Side-chain changes in a minibinder against a DUF5063 protein

The target was a DUF5063 domain-containing protein from Bacteroidales, or possibly one domain of it: MDERIYSKNIIEFVTVSAEYCAFIERTPELERDEFIDKIIKILPLLYLKATLLSPEEPEEEGYTERFVTESLYETIRLNMESLLGEDDNYLEVFQTDMKYSETPLAASISEGLADIYQDLKDFISIYRLGNEPQMLEALYICYENFVSYWGQQLVNVLRALHNIKYSPNDDEDDEDDDHCDCGHHHHHHTQSSHYTDIFGHQQGDDDIFDKLNDDVD

The starting binder was an 88-residue minibinder: GIVLSKTARKVLKKKLKQIAMDEMGLSPDDADAFADAQLQDYVNRGMIEFTDEDDDEQAEQAEEHMAGVTSLKEFRIALRNFLKFIAQ

The two are predicted to dock like this:
């Protein structure tokens, strides 16, 4: 058993990657708040599992097959864009060594999530084929892209989702009174002690992540 | 959205057309239409606005960011980095 491909960290990364992809694919079956509530939990776990990887550069580079067509990418992106509506757009503030001006950049949650989906779906599709040299190369490419691109996309999208879920929101509270904070807390009945559904948490009679995972297998 | 010159638009369209021909196997006419559609989508999403003015410096920066790009995935990444550069 090759530890470069079958280590605990790699298997766990494959598992969360498959759960992410399966969840994204089910976007048309979800309500907006349900989508946000679940994706905001999946993203930190995916990030954690990605940071635990240290894949070796493959000895030979081959052609890794691409599984996500541009048609599939656009379908996935549009489904999420439609579900999120106006919340899909956020302003990204770029803060490097710029001394003259900062201009916000319009960004899209659905585009960020679709970019992550494309990388992970291509990776797990190759991993499932069982050709060990190709699996090693695919893992390495996925990790390098995490470092250079989609890791940052994940963090940006997560920040945008956090603001949607936890910001004070006049629509959500419908308060005409002086107690905006009270309105914000009216959603405390969404369980704070709820388990995460990603890695075998008990108590989910219909755990959507377990269900999606089973379908993939 | 980020304001881009006519000359920068030409650079981006040329790259998209090349990708459409090389990666997607489209004819030159279909690749041209695809590239226009892709750029219009970025405009519709509020990421970009195009002007009719030339800006050779901006076009040069677009060329540098697009150097070596061979796929739509790489194009999206390079475009994002280019827009971040312009936004500074």

The site included an acidic helical surface of the target (E70, E74, E81, E111, D115, D119), the basic R66 and R77, and strands bearing E92 and L105. The binder met it mainly through helix 4, with further contacts from helices 1 and 2 and its first strand. Every structure and every effect on binding described here came from computation, and none was measured. Each design was compared with the baseline, meaning the best design up to that point.

The first design, A87Q in binder helix 4, came out behind in the prediction. A87 had formed a backbone-to-backbone hydrogen bond with target T103, and the variant could not be placed reliably on the target. Glutamine has the same backbone groups, so its longer side chain may have lacked room where the chains ran close.

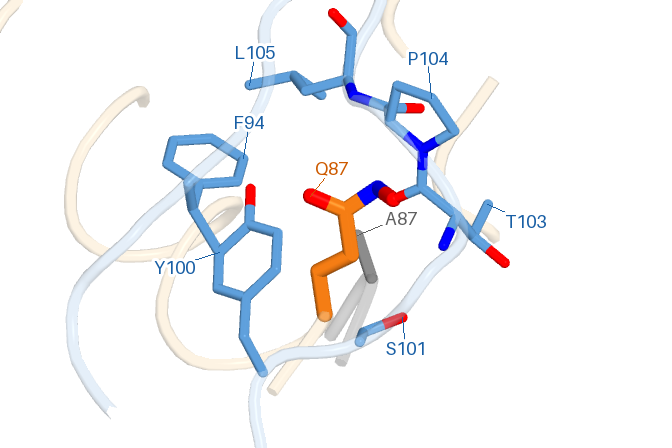
A87Q near target T103, P104 and L105, with the old side chain in gray, the new one in orange and target residues in blue. The close-ups each come from a single predicted structure, whose polar contacts are dashed; some don't hold up in repeat predictions, and the text doesn't count them.

R76N, also in helix 4, was predicted to bind far more weakly. The arginine had formed salt bridges with target E70 and D115, lain against Y73 and hydrogen-bonded to Q118. No dependable complex emerged with asparagine, which is neutral and was probably too short to span these partners.

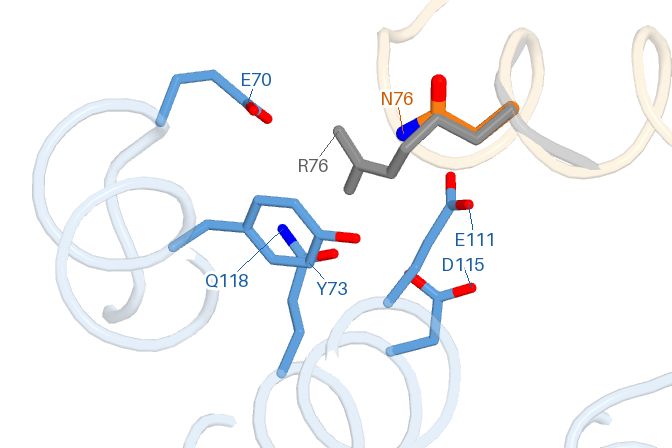
R76N overlaid on the earlier pose, with target E70, Y73, D115 and Q118.

R45K in helix 2 left predicted affinity about the same, and arginine was retained. Lysine kept the salt bridge to target E111 and, like arginine, sat near the positive target R77. Either basic side chain apparently served.

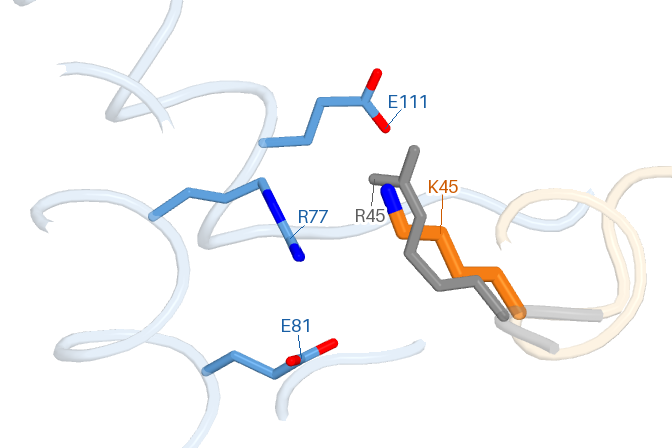
R45K with target R77, E81 and E111.

L72F in helix 4 was expected to enhance affinity greatly, and it became the baseline. Both leucine and phenylalanine rested against target E70, while binder L83 lost its contact with target L105. A broad ring may cover the nonpolar part of a glutamate better, but the contacts alone did not explain so large a gain.

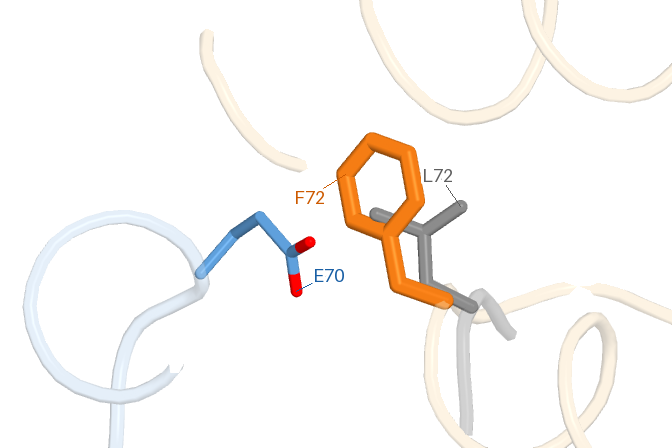
L72F beside target E70.

R76M+R80M was far inferior by the score. In the baseline, binder R76 engaged target E70, Y73, D115 and Q118, while R80, a turn further along helix 4, paired with target E92 and hydrogen-bonded to Q153. Methionine keeps much of arginine's length without its charge, and the variant's placement was uncertain. Lost salt bridges were a likely cause, although the effects of the two changes could not be separated.

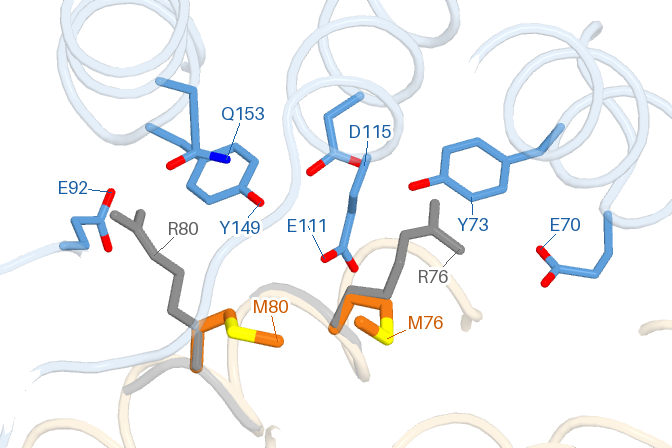
R76M+R80M overlaid on the earlier pose, with target E70, Y73, E92, D115 and Q153.

F34Y+Q88R came out ahead in the prediction, and both changes were carried forward. Neither original residue had made a lasting contact with the target. In helix 2, Y34 now lay against target E70 and hydrogen-bonded to it, as the added hydroxyl allows, and binder M24 also reached E70. At the binder's C-terminus, R88 formed a salt bridge with target D97 and a hydrogen bond to its backbone. Either change, or both, could have supplied the gain.

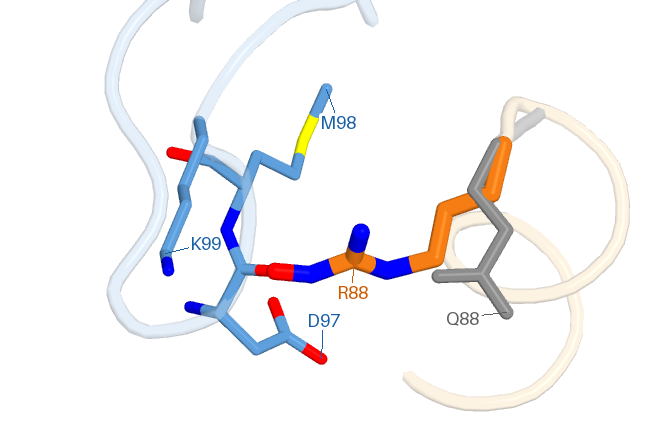
Q88R with target D97, M98 and K99.

With I77W in helix 4, the binder was predicted to bind more weakly. Isoleucine had sat against target Y149, and tryptophan kept that contact while also reaching N145. Binder K73 and R80 even added packing with target D119 and Q153, respectively. The contacts left the loss unexplained, a reminder that touching more of the target need not improve a design.

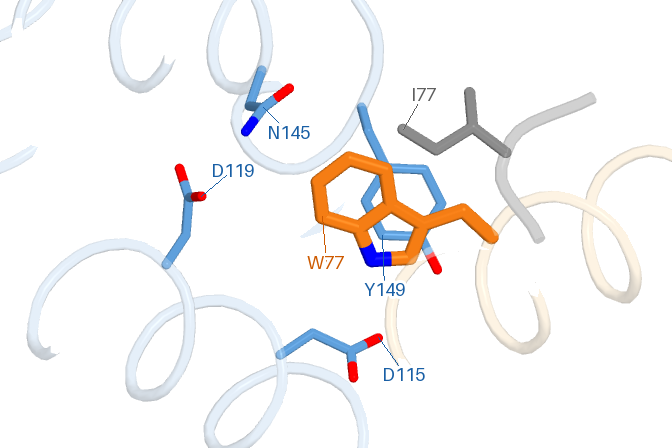
I77W with target N145 and Y149.

R76F fell far behind in the prediction, and no trustworthy arrangement of the complex was found. A phenyl ring could in principle pack against target Y73, but it could not replace arginine's salt bridges to E70 and D115 or its hydrogen bonds to Y73 and Q118. Together with the asparagine and methionine designs, this suggested that position 76 needed a long, positive side chain.

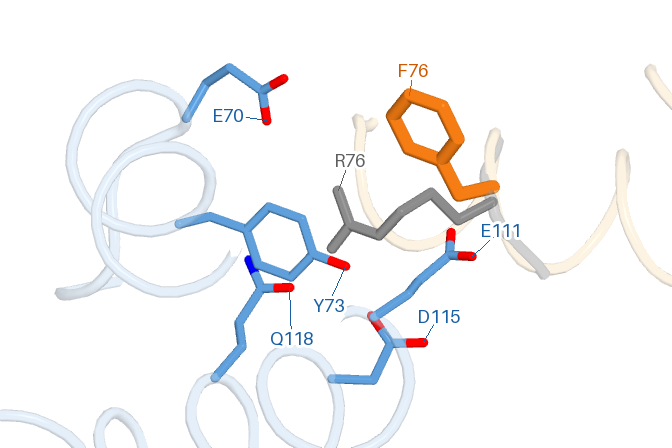
R76F overlaid on the earlier pose, with target E70, Y73, D115 and Q118.

R45W was expected to reduce affinity. Tryptophan spread over target R77, S108 and E111 and hydrogen-bonded to E81, but gave up the salt bridge to E111. Contacts also shifted elsewhere, including the loss of the pairing between binder R76 and target E70. Since lysine had been tolerated, positive charge seemed more useful at position 45 than extra surface.

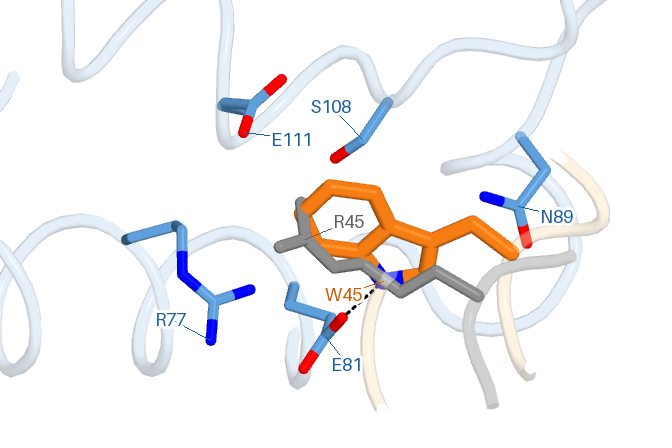
R45W with target R77, E81, S108 and E111.

The score rated K73M+R88L far inferior. In helix 4, methionine kept lysine's contact with target Q118 and added Y149, but lost the salt bridge to D119. L88 lost the bonds to target D97 and only grazed E102, and the binder shifted on the site. Each change removed a charge pair, so neither could be blamed alone.

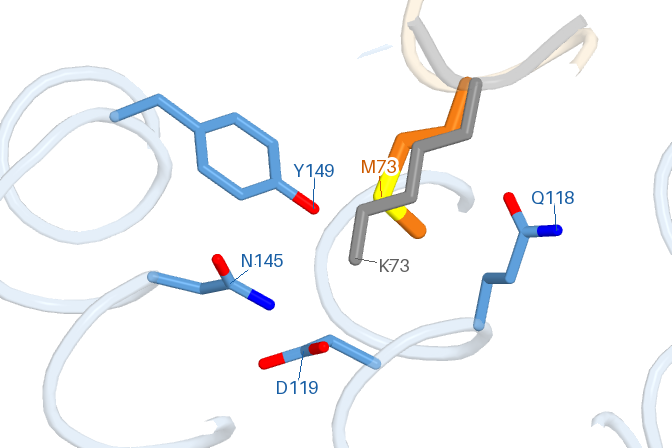
K73M with target Q118, D119 and Y149.

S71W, in the loop just before helix 4, was predicted to bind much more weakly. Serine had only brushed target R66, and the tryptophan variant had no well-defined position on the target. The large ring may not have fitted at this edge, or the loop may have depended on serine for its shape.

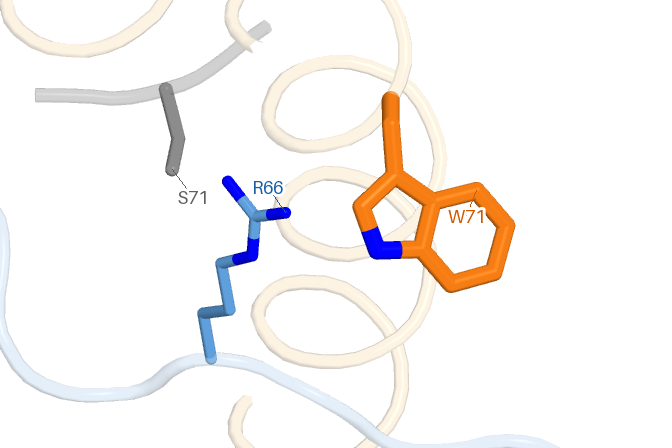
S71W overlaid on the earlier pose, beside target R66.

A large reduction in affinity was expected from K73E. Lysine had leaned on target Q118 and paired with D119, whereas the glutamate variant could not be modelled in the site with confidence. Reversing the charge probably replaced attraction to D119 with repulsion.

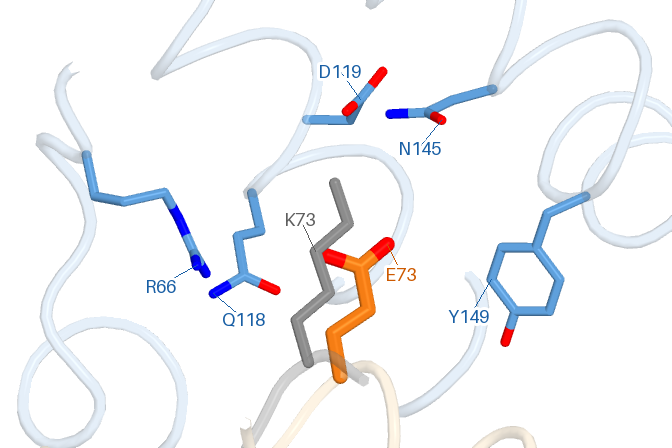
K73E with target Q118, D119 and Y149.

D41Q in helix 2 came out behind in the prediction. Aspartate had formed a salt bridge with target R77 despite lying near the acidic E74 and E81. Glutamine removed that like-charge proximity but held R77 only by a hydrogen bond. The salt bridge was apparently worth more than the relief from repulsion.

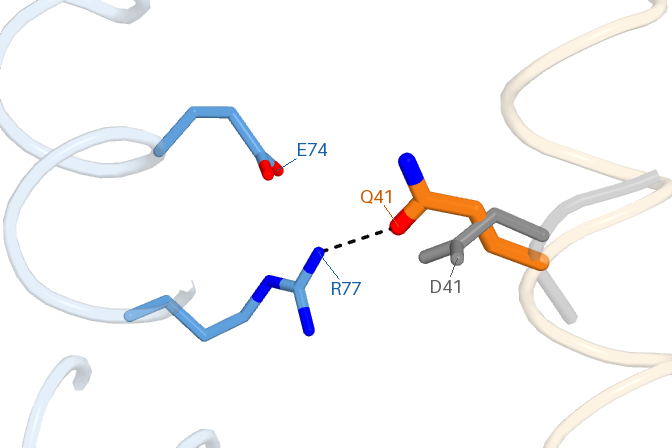
D41Q with target E74 and R77.

R80K was about level with the baseline by the score and was not adopted. Arginine had paired with target E92, while lysine paired with E111 and D115 and hydrogen-bonded to Y149. With several acids in reach, a positive side chain here seemed able to switch partners at little cost.

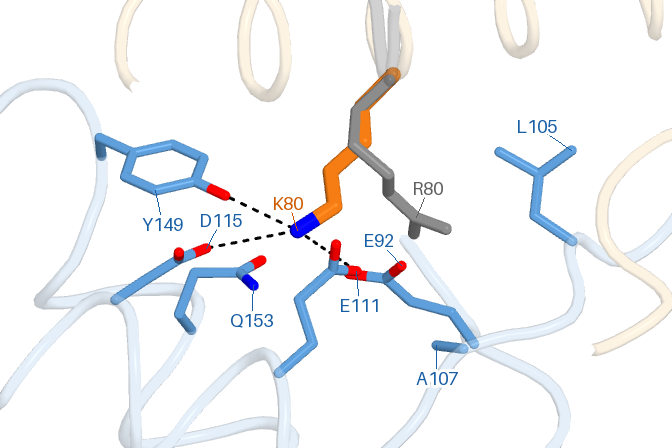
R80K with target E92, E111, D115 and Y149.

R80V was predicted to bind far more weakly. The short, neutral valine lost the salt bridge to target E92 and scarcely reached L105, and the hydrogen bond from binder Y34 to target E70 also disappeared. Set beside the lysine result, this pointed to a need for reach and positive charge at position 80.

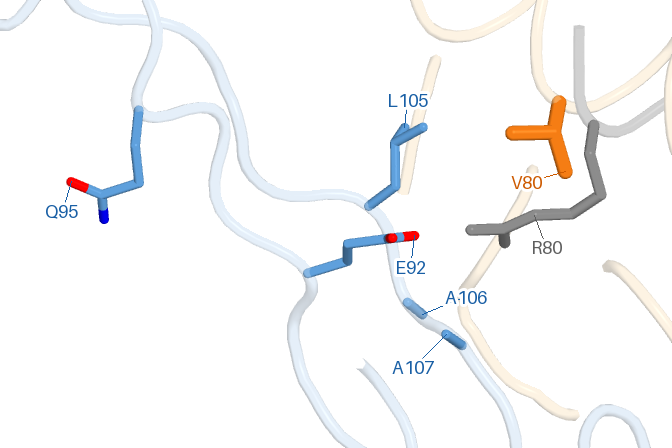
R80V with target E92 and L105.

Q38K in helix 2 was predicted to bind more tightly and became the baseline. Glutamine had made only glancing contact with target E70 and E74, whereas lysine formed salt bridges with both. Binder R76 gave up its own bridge to E70, but placing a positive charge between these neighbouring acids appeared to outweigh that loss.

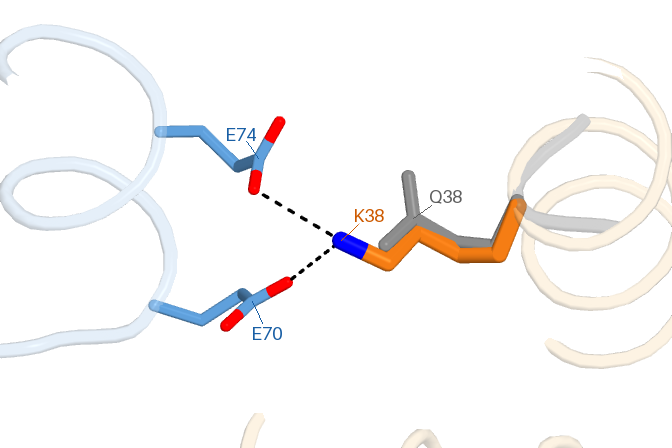
Q38K with target E70 and E74.

E23G in helix 1 was far inferior by the score. Glutamate had paired with target R66, although it also lay near the like-charged E70. Glycine made no persistent contact, and binder M24 came away from target E70. The missing salt bridge probably mattered, and glycine may also have loosened the helix.

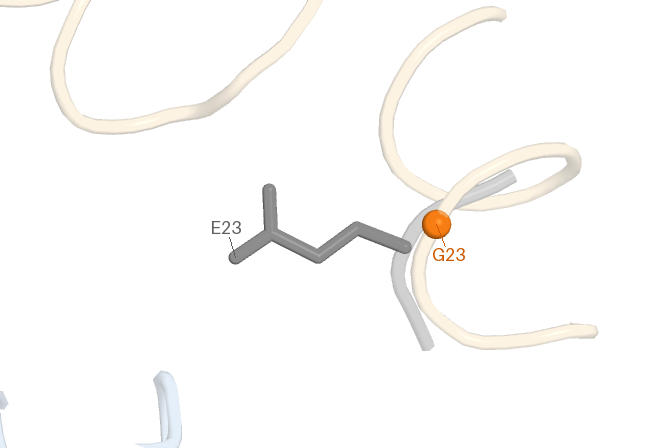
E23G with the old binder overlaid on the new pose and no target residue close enough to draw.

The best design overall carried F34Y+Q38K+L72F+Q88R. It came out far ahead of the start in the prediction, with a confidently modelled interface.

Its sequence was: GIVLSKTARKVLKKKLKQIAMDEMGLSPDDADAYADAKLQDYVNRGMIEFTDEDDDEQAEQAEEHMAGVTSFKEFRIALRNFLKFIAR

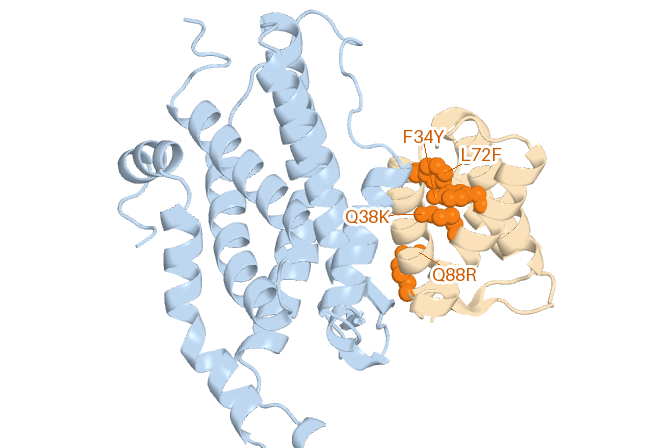
The whole final complex, with the target in pale blue, the binder in pale orange and side chains that differ from the start as orange spheres.

The predictions favored a binder that met this acidic site with long, positive side chains. On helix 4, these were R76 against target Y73, D115 and Q118, K73 against D119, and arginine or lysine at position 80. On helix 2, they were K38 against target E70 and E74, and arginine or lysine at position 45 against E111. The target's basic residues called for acids in return, with binder E23 opposite R66 and binder D41 opposite R77.

Around target E70, the predictions favored phenylalanine over leucine at binder position 72, with M24 and Y34 alongside. Y34 and R88 were supported only as a pair, and R88's bonds to target D97 were not among the final contacts. Binder I77 against target Y149, I2 and K84 against target L105, and M47 against target A106 completed the packing, although of these only position 77 was varied. The changes to avoid, by these predictions, were neutralizing or reversing the paired charges, placing tryptophan at positions 45, 71 or 77, and enlarging A87 to glutamine.